Student: What is the starting design, and how does it sit on its target?

Tutor: It is a nanobody against a VOC domain-containing protein from Actinomycetes. All structures and outcomes here are computed, and none has been checked by experiment.

Student: Here are the chains, each numbered sequentially.

Target: MIRLRDVTYLVRDHAEALEFFVDALGFAVRQDETFDGGWRRVVVGPPGGGTGLVLALADDGAPVGRQAGTDVAFFLETDDFAAQHERMLRHGVHFREEPRREPYGTVAIFEDLYGGAWDLIEPPSA

Nanobody: QVQLQESGGGTVQPGGSLKLSCSAAPESGIIINSMGWFRQAPGQEREFVAGIRRLGGRTYYADSVKGRFTISRDNAMNAVYLQMNSVKAEDTAVYYCAARLRFRSVRRAEGYQYWGQGTQVTVSS

A model of the two together, with the target as the first chain:
Amino acid sequence: MIRLRDVTYLVRDHAEALEFFVDALGFAVRQDETFDGGWRRVVVGPPGGGTGLVLALADDGAPVGRQAGTDVAFFLETDDFAAQHERMLRHGVHFREEPRREPYGTVAIFEDLYGGAWDLIEPPSA
Amino acid sequence: QVQLQESGGGTVQPGGSLKLSCSAAPESGIIINSMGWFRQAPGQEREFVAGIRRLGGRTYYADSVKGRFTISRDNAMNAVYLQMNSVKAEDTAVYYCAARLRFRSVRRAEGYQYWGQGTQVTVSS
């Protein structure tokens, strides 16, 4: 058995990224440790578990906000689209479109703090 | 549309204090997500000084000003302030107020849609 544990999300600083993921999206901090030499490991993810994001400080020239170029880079699933959408709008998260109803669920593309594209998806009830 | 106007610039001695103000006049229905102060010395690029998120009031500072400058806001006046203490010669610059509507990094000038005209701060003995 294997599973995807974490993926790297490039950041310019941890404080602003934590504000976006924790305050605006409602993620939990799964790990926040400082090691010898001052290196900091910060991992966030949805409170219900699943794959997390390692918030990695980017070197100059790294593609912060462009990890999939101009394509949708991440897909965030919710069991309550209306509540999650409302929370994100209240925090000023920009949605590129009005919510759409599709055979695979309710969906809308939003932008993170670096302008990167994400899908917010609520699948249909089983 | 958001209109921004800075005030409070002037000359101050090294080690002294100065307080900058920025009034924001957003049109009806416009909600500002964050405001910030940037500065530009001659021959240099505009650099981040301090920023504040409207919701929750979190504040951010450039390393060069931490512990010396304090950003605050007054929602009753729809204004943002920069308290500059222990000023140094390197703080000499034109200071700009900026605002944005979307949740974006407060440290990056490129994301701010609205800018004031700037106010000169000169640190000289």
């Amino acid at each position: 058995m294997i599973r995807l544990r974490d993926v790297t999300y490039l950041v310019r600083d941890h404080a602003e990224a934590l504000e976006f993921f924790v305050d605006a999206l409602g993620f939990a901090v799964r790990q926040d440790e400082t090691f010898d030499g001052g290196w900091r490991r910060v991992v966030v993810g949805p409170p219900g578990g699943g794959t997390g994001l390692v918030l990695a400080l980017a070197d100059d020239g790294a593609p912060v906000g462009r990890q999939a170029g101009t394509d949708v880079a991440f897909f965030l699933e919710t069991d309550d689209f209306a509540a999650q959408h409302e929370r994100m709008l209240r925090h000023g998260v920009h949605f590129r479109e009005e919510p759409r109803r599709e055979p695979y669920g309710t969906v809308a593309i939003f932008e993170d703090l670096y302008g990167g594209a994400w899908d917010l998806i609520e699948p249909p009830s089983a | 549309q958001v209109q921004l106007q800075e005030s409070g610039g002037g000359t101050v001695q090294p080690g002294g204090s100065l307080k900058l103000s920025c009034s924001a006049a957003p049109e009806s229905g416009i909600i500002i997500n964050s405001m910030g102060w940037f500065r530009q010395a001659p021959g240099q690029e505009r650099e981040f000084v301090a920023g504040i998120r409207r919701l929750g009031g979190r504040t951010y500072y450039a390393d060069s000003v931490k512990g010396r400058f304090t950003i605050s806001r007054d929602n009753a006046m729809n204004a943002v302030y920069l308290q500059m203490n222990s000023v140094k010669a390197e703080d000499t610059a034109v200071y700009y107020c900026a605002a944005r509507l979307r949740f974006r990094s407060v440290r990056r000038a490129e994301g701010y849609q609205y800018w004031g005209q700037g106010t000169q701060v000169t640190v000289s003995s």

Tutor: The binder's CDR3 lays Phe103 among target residues including Phe20, Ala24 and Leu113, while its arginines pair with target Asp13, Glu16 and Glu111. CDR2 meets the helix carrying target Glu19 through Arg53, Arg58 and Tyr60, and rests Leu55 against target Arg90 and His91. In CDR1, Asn33 hydrogen-bonds to that histidine's backbone.

Student: What does Val106Leu + Arg107Tyr do in CDR3?

Tutor: Predicted affinity rises, and this mutant becomes the incumbent. Position 106 keeps its backbone hydrogen bond to target Glu16. Tyr107 trades arginine's salt bridges with target Asp13 and Glu16 for a hydrogen bond to Asp13 and contact with both. A ring may suit this surface, though either substitution could be responsible.

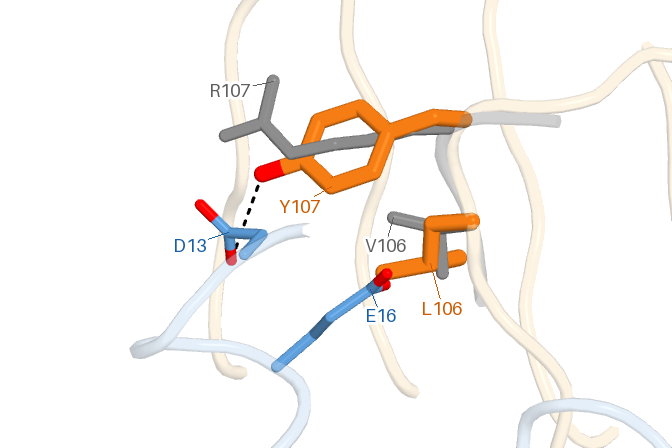
Val106Leu + Arg107Tyr near target Asp13 and Glu16, with old side chains gray, new ones orange and target residues blue. Throughout, dashed lines are the polar contacts of just the one model drawn; the text follows the consensus of the predictions, so the two can differ.

Student: And Leu55Tyr + Tyr60Trp in CDR2?

Tutor: Computed binding goes down sharply. Leu55 lay against target Arg90 and His91, and Tyr60 against target Ala15, Glu16 and Glu19. Both side chains grow, but the mutant cannot be placed reliably, so crowding is only a guess.

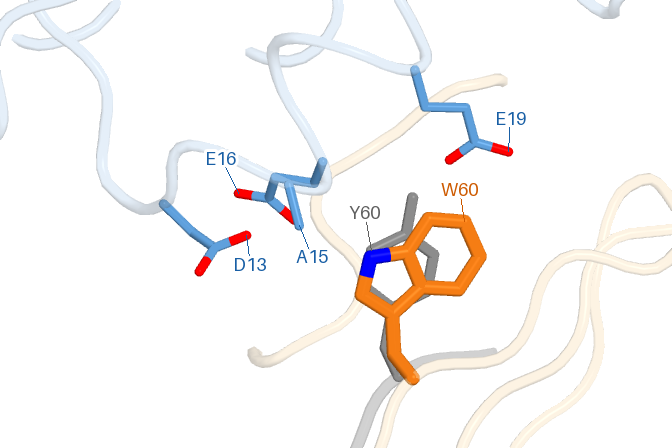
Tyr60Trp with target Asp13, Ala15, Glu16 and Glu19.

Student: What about Gly57Asp in CDR2 + Arg100Gly in CDR3?

Tutor: The predicted effect is positive, and both are carried forward. Neither position touches the target consistently, before or after. Elsewhere, binder Arg54 gains a hydrogen bond to the backbone of target Arg90, while Asn33 loses its bond to target His91. The loops may settle differently, but the contacts offer no direct explanation.

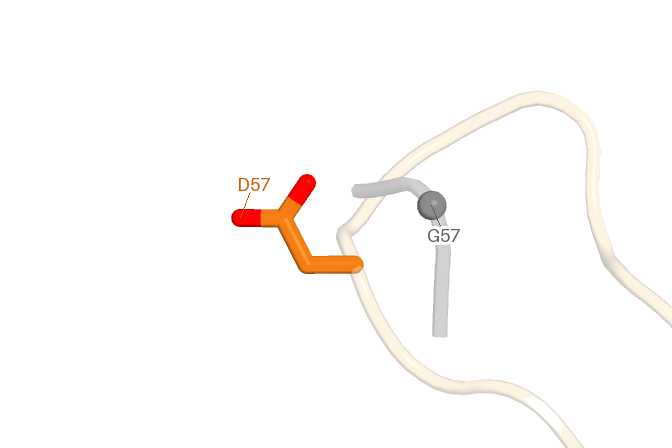
Gly57Asp, with no target residue near enough to draw.

Student: How does Phe103Leu fare?

Tutor: It is predicted to bind worse. Leucine keeps the backbone hydrogen bond to target Gly92 and the contact with Phe20, and meets Val93, but no longer reaches target Glu19, Ala24 or Leu113. The larger, flat ring probably fills this mostly nonpolar site more completely.

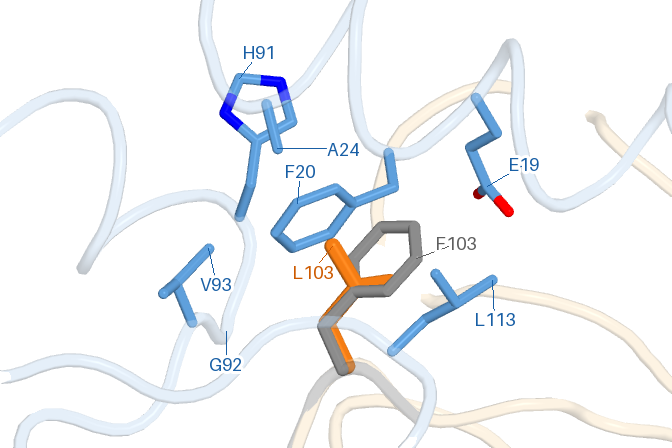
Phe103Leu among target Glu19, Phe20, Ala24, His91, Gly92, Val93 and Leu113.

Student: And Leu55Tyr alone?

Tutor: Predicted affinity falls. Where leucine nestled against target Arg90 and His91, tyrosine only grazes target Glu19 and Arg90, and neighboring binder Arg54 loses its hydrogen bond. The longer, polar-tipped ring seems to fit awkwardly.

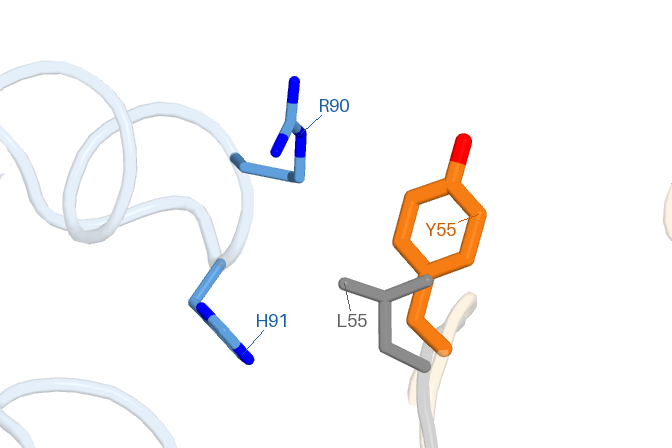
Leu55Tyr beside target Arg90 and His91.

Student: What happens with Leu55Phe + Phe103His?

Tutor: The predicted effect is negative. Phe55 preserves leucine's contacts. His103 adds a hydrogen bond to the backbone of target His91 but gives up target Ala24 and Leu113. That resembles the loss with Leu103, although the two substitutions cannot be separated here.

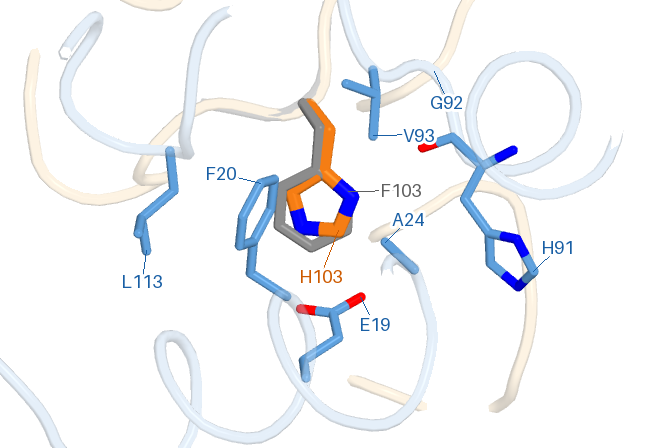
Phe103His with target Glu19, Phe20, Ala24, His91, Gly92, Val93 and Leu113.

Student: What about Phe103Gly + Ser105Gly?

Tutor: Computed binding drops steeply, and no dependable placement emerges. The mutant lacks both the phenyl ring and the serine hydroxyl that bonded to target Glu16. Glycines may also loosen a loop whose backbone bonded to target Gly92 and Leu113.

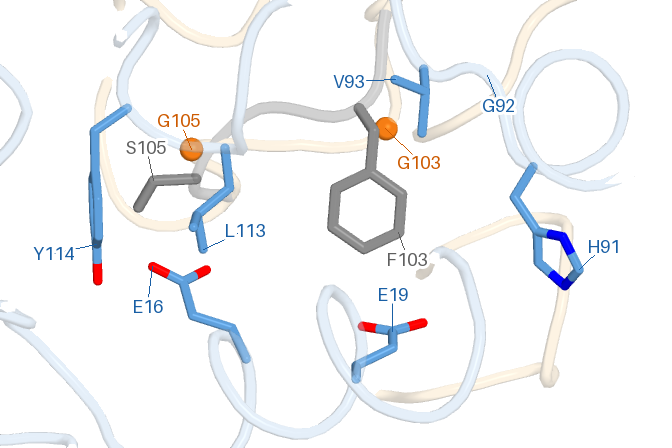
Phe103Gly + Ser105Gly laid onto the incumbent's pose, near target Glu16, Glu19, Gly92, Leu113 and Tyr114.

Student: And Arg53Tyr + Ser105Met?

Tutor: This mutant is predicted to bind far worse. Tyr53 still touches target Glu19 but cannot form arginine's salt bridges to it and Glu16. Met105 retains the backbone bond to target Leu113 and contact with Tyr114, yet loses serine's hydrogen bond to Glu16. Depriving these carboxylates of partners is a plausible cause.

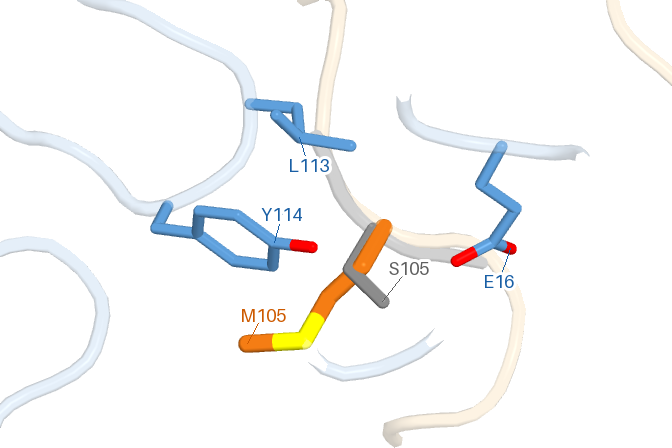
Ser105Met with target Glu16, Leu113 and Tyr114.

Student: How does Tyr60Trp do by itself?

Tutor: Computed binding goes down. Tryptophan covers the same target residues, Ala15, Glu16 and Glu19, but the hydrogen bond to Glu19 disappears, as does binder Arg53's salt bridge to Glu16. Tyrosine's hydroxyl appears more useful than extra ring area.

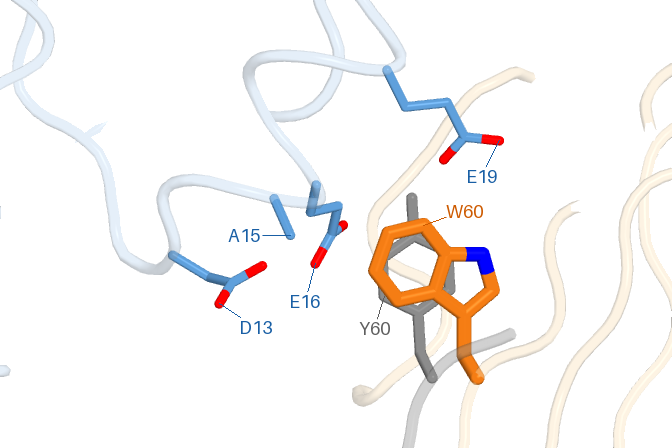
Tyr60Trp against target Asp13, Ala15, Glu16 and Glu19.

Student: What about Leu55Thr + Arg108Gly?

Tutor: Predicted affinity is essentially unchanged, so the incumbent stays. Thr55 lets go of target Arg90 and His91, while Gly108 removes a positive charge from beside target Arg12. A loss of contact and relief from repulsion might cancel, or neither may matter much.

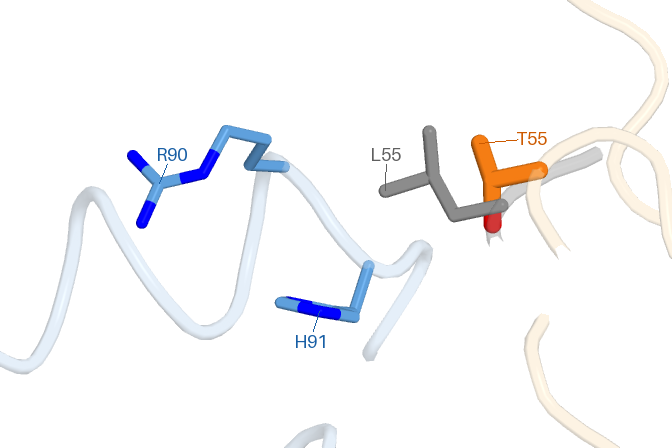
Leu55Thr near target Arg90 and His91.

Student: And Arg102Tyr in CDR3?

Tutor: The predicted effect is positive, making this the new incumbent. Arginine lay against target His94 and formed a salt bridge with Glu111; tyrosine keeps only the His94 contact. A ring may suit the histidine better, and binder Arg104 still pairs with Glu111, though no added contact explains the gain.

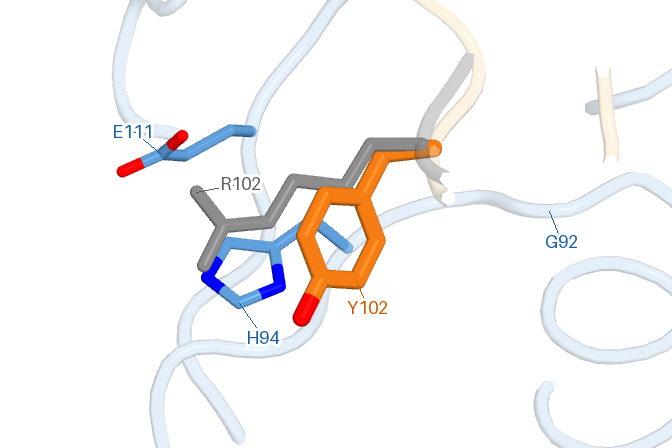
Arg102Tyr with target Gly92, His94 and Glu111.

Student: What comes of Asn33Thr + Phe103Arg?

Tutor: Predicted affinity falls a long way. Thr33 only brushes target His91 and Gly92, losing asparagine's hydrogen bond. Arg103 gains a salt bridge to target Glu19 and a bond to His91's backbone, but abandons Ala24 and Leu113. Polar contacts seem a poor exchange for the ring, though Thr33 may share the cost.

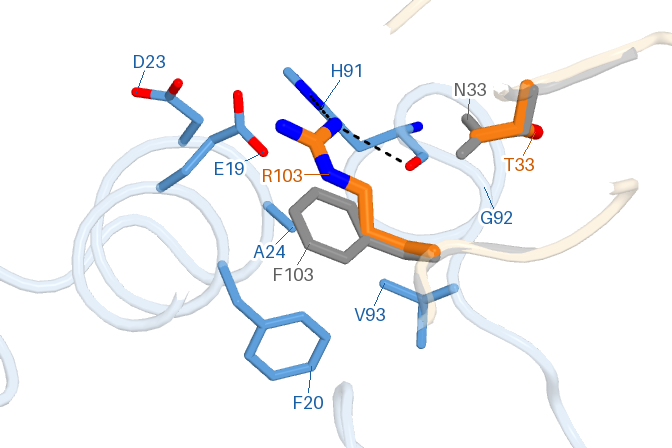
Asn33Thr + Phe103Arg near target Glu19, Phe20, Asp23, Ala24, His91 and Gly92.

Student: And Arg53His + Leu55Asp?

Tutor: The mutant is predicted to bind worse. The shorter, mostly neutral His53 loses the salt bridges to target Glu16 and Glu19. Asp55 hardly reaches target Arg90, so opposite charges yield no pairing to replace leucine's contacts. Either loss could contribute.

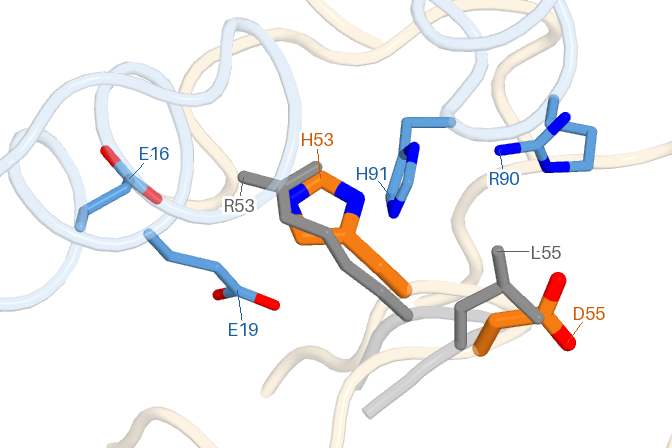
Arg53His + Leu55Asp with target Glu16, Glu19, Arg90 and His91.

Student: How about Arg58Gly + Tyr60Met?

Tutor: The predicted effect is strongly negative. Gly58 loses arginine's hydrogen bond to the backbone of target Ala15 and most of its contact with Glu19. Met60 touches target Asp13 and Glu16, without tyrosine's bond to Glu19. Together they probably weaken CDR2's hold on this helix.

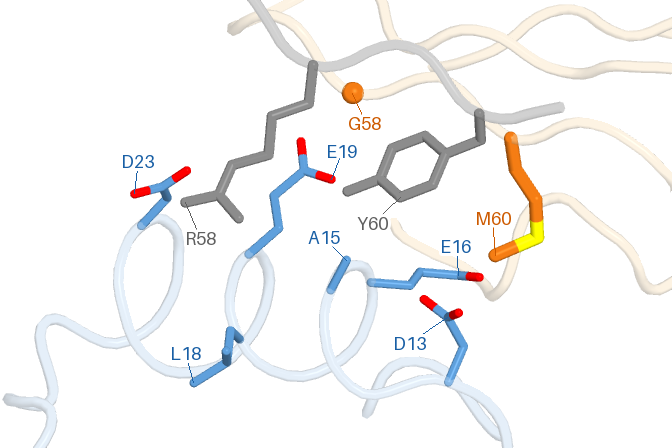
Arg58Gly + Tyr60Met beside target Asp13, Ala15, Glu16, Leu18, Glu19 and Asp23.

Student: What does Tyr102Arg + Tyr107Arg do?

Tutor: Computed binding goes down. Restoring the starting arginines brings back salt bridges from 102 to target Glu111 and from 107 to target Asp13, where the tyrosines lay against His94, Asp13 and Glu16. This agrees with the preference for Tyr102, but does not isolate 107. Salt bridges may gain little here once the cost of shedding water is paid.

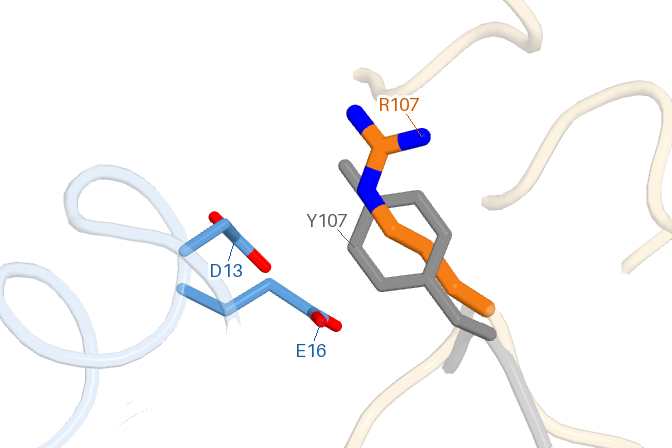
Tyr107Arg with target Asp13 and Glu16.

Student: Which design is best overall?

Tutor: The incumbent, carrying Gly57Asp + Arg100Gly + Arg102Tyr + Val106Leu + Arg107Tyr. It is predicted to bind far better than the start, with a confidently modelled interface.

Final sequence: QVQLQESGGGTVQPGGSLKLSCSAAPESGIIINSMGWFRQAPGQEREFVAGIRRLGDRTYYADSVKGRFTISRDNAMNAVYLQMNSVKAEDTAVYYCAAGLYFRSLYRAEGYQYWGQGTQVTVSS

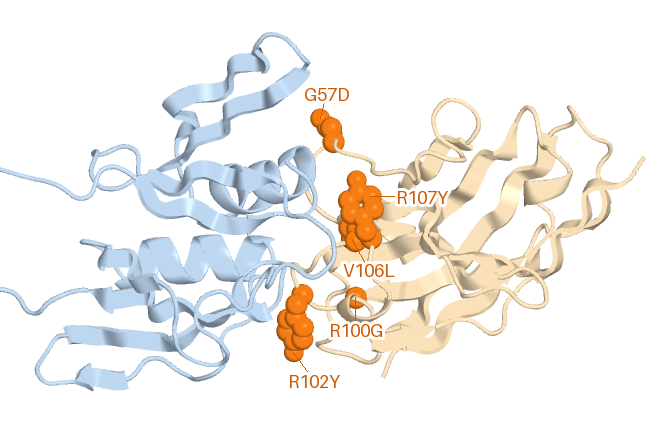
The final complex, with the target pale blue, the binder pale orange and side chains that differ from the start as orange spheres.

Student: So what does this target want from a binder?

Tutor: The predictions favor phenylalanine at binder position 103, reaching target Phe20, Ala24 and Leu113, with the surrounding backbone bonded to target Gly92 and Leu113. Around target Glu16 and Glu19 they favor a positive charge and hydrogen-bond donors: binder Arg53, Arg58, Tyr60 and Ser105, of which only Tyr60 was changed alone. Tyrosine is preferred at 102, against target His94, and more tentatively at 107, against target Asp13 and Glu16. Leucine suits position 55, though its contacts may be dispensable.

They argue against smaller or polar replacements for Phe103, tyrosine at 55, tryptophan at 60, and removing the partners of target Glu16 and Glu19. Arginine is not automatically the best choice beside an acidic residue: an added salt bridge can accompany weaker predicted binding.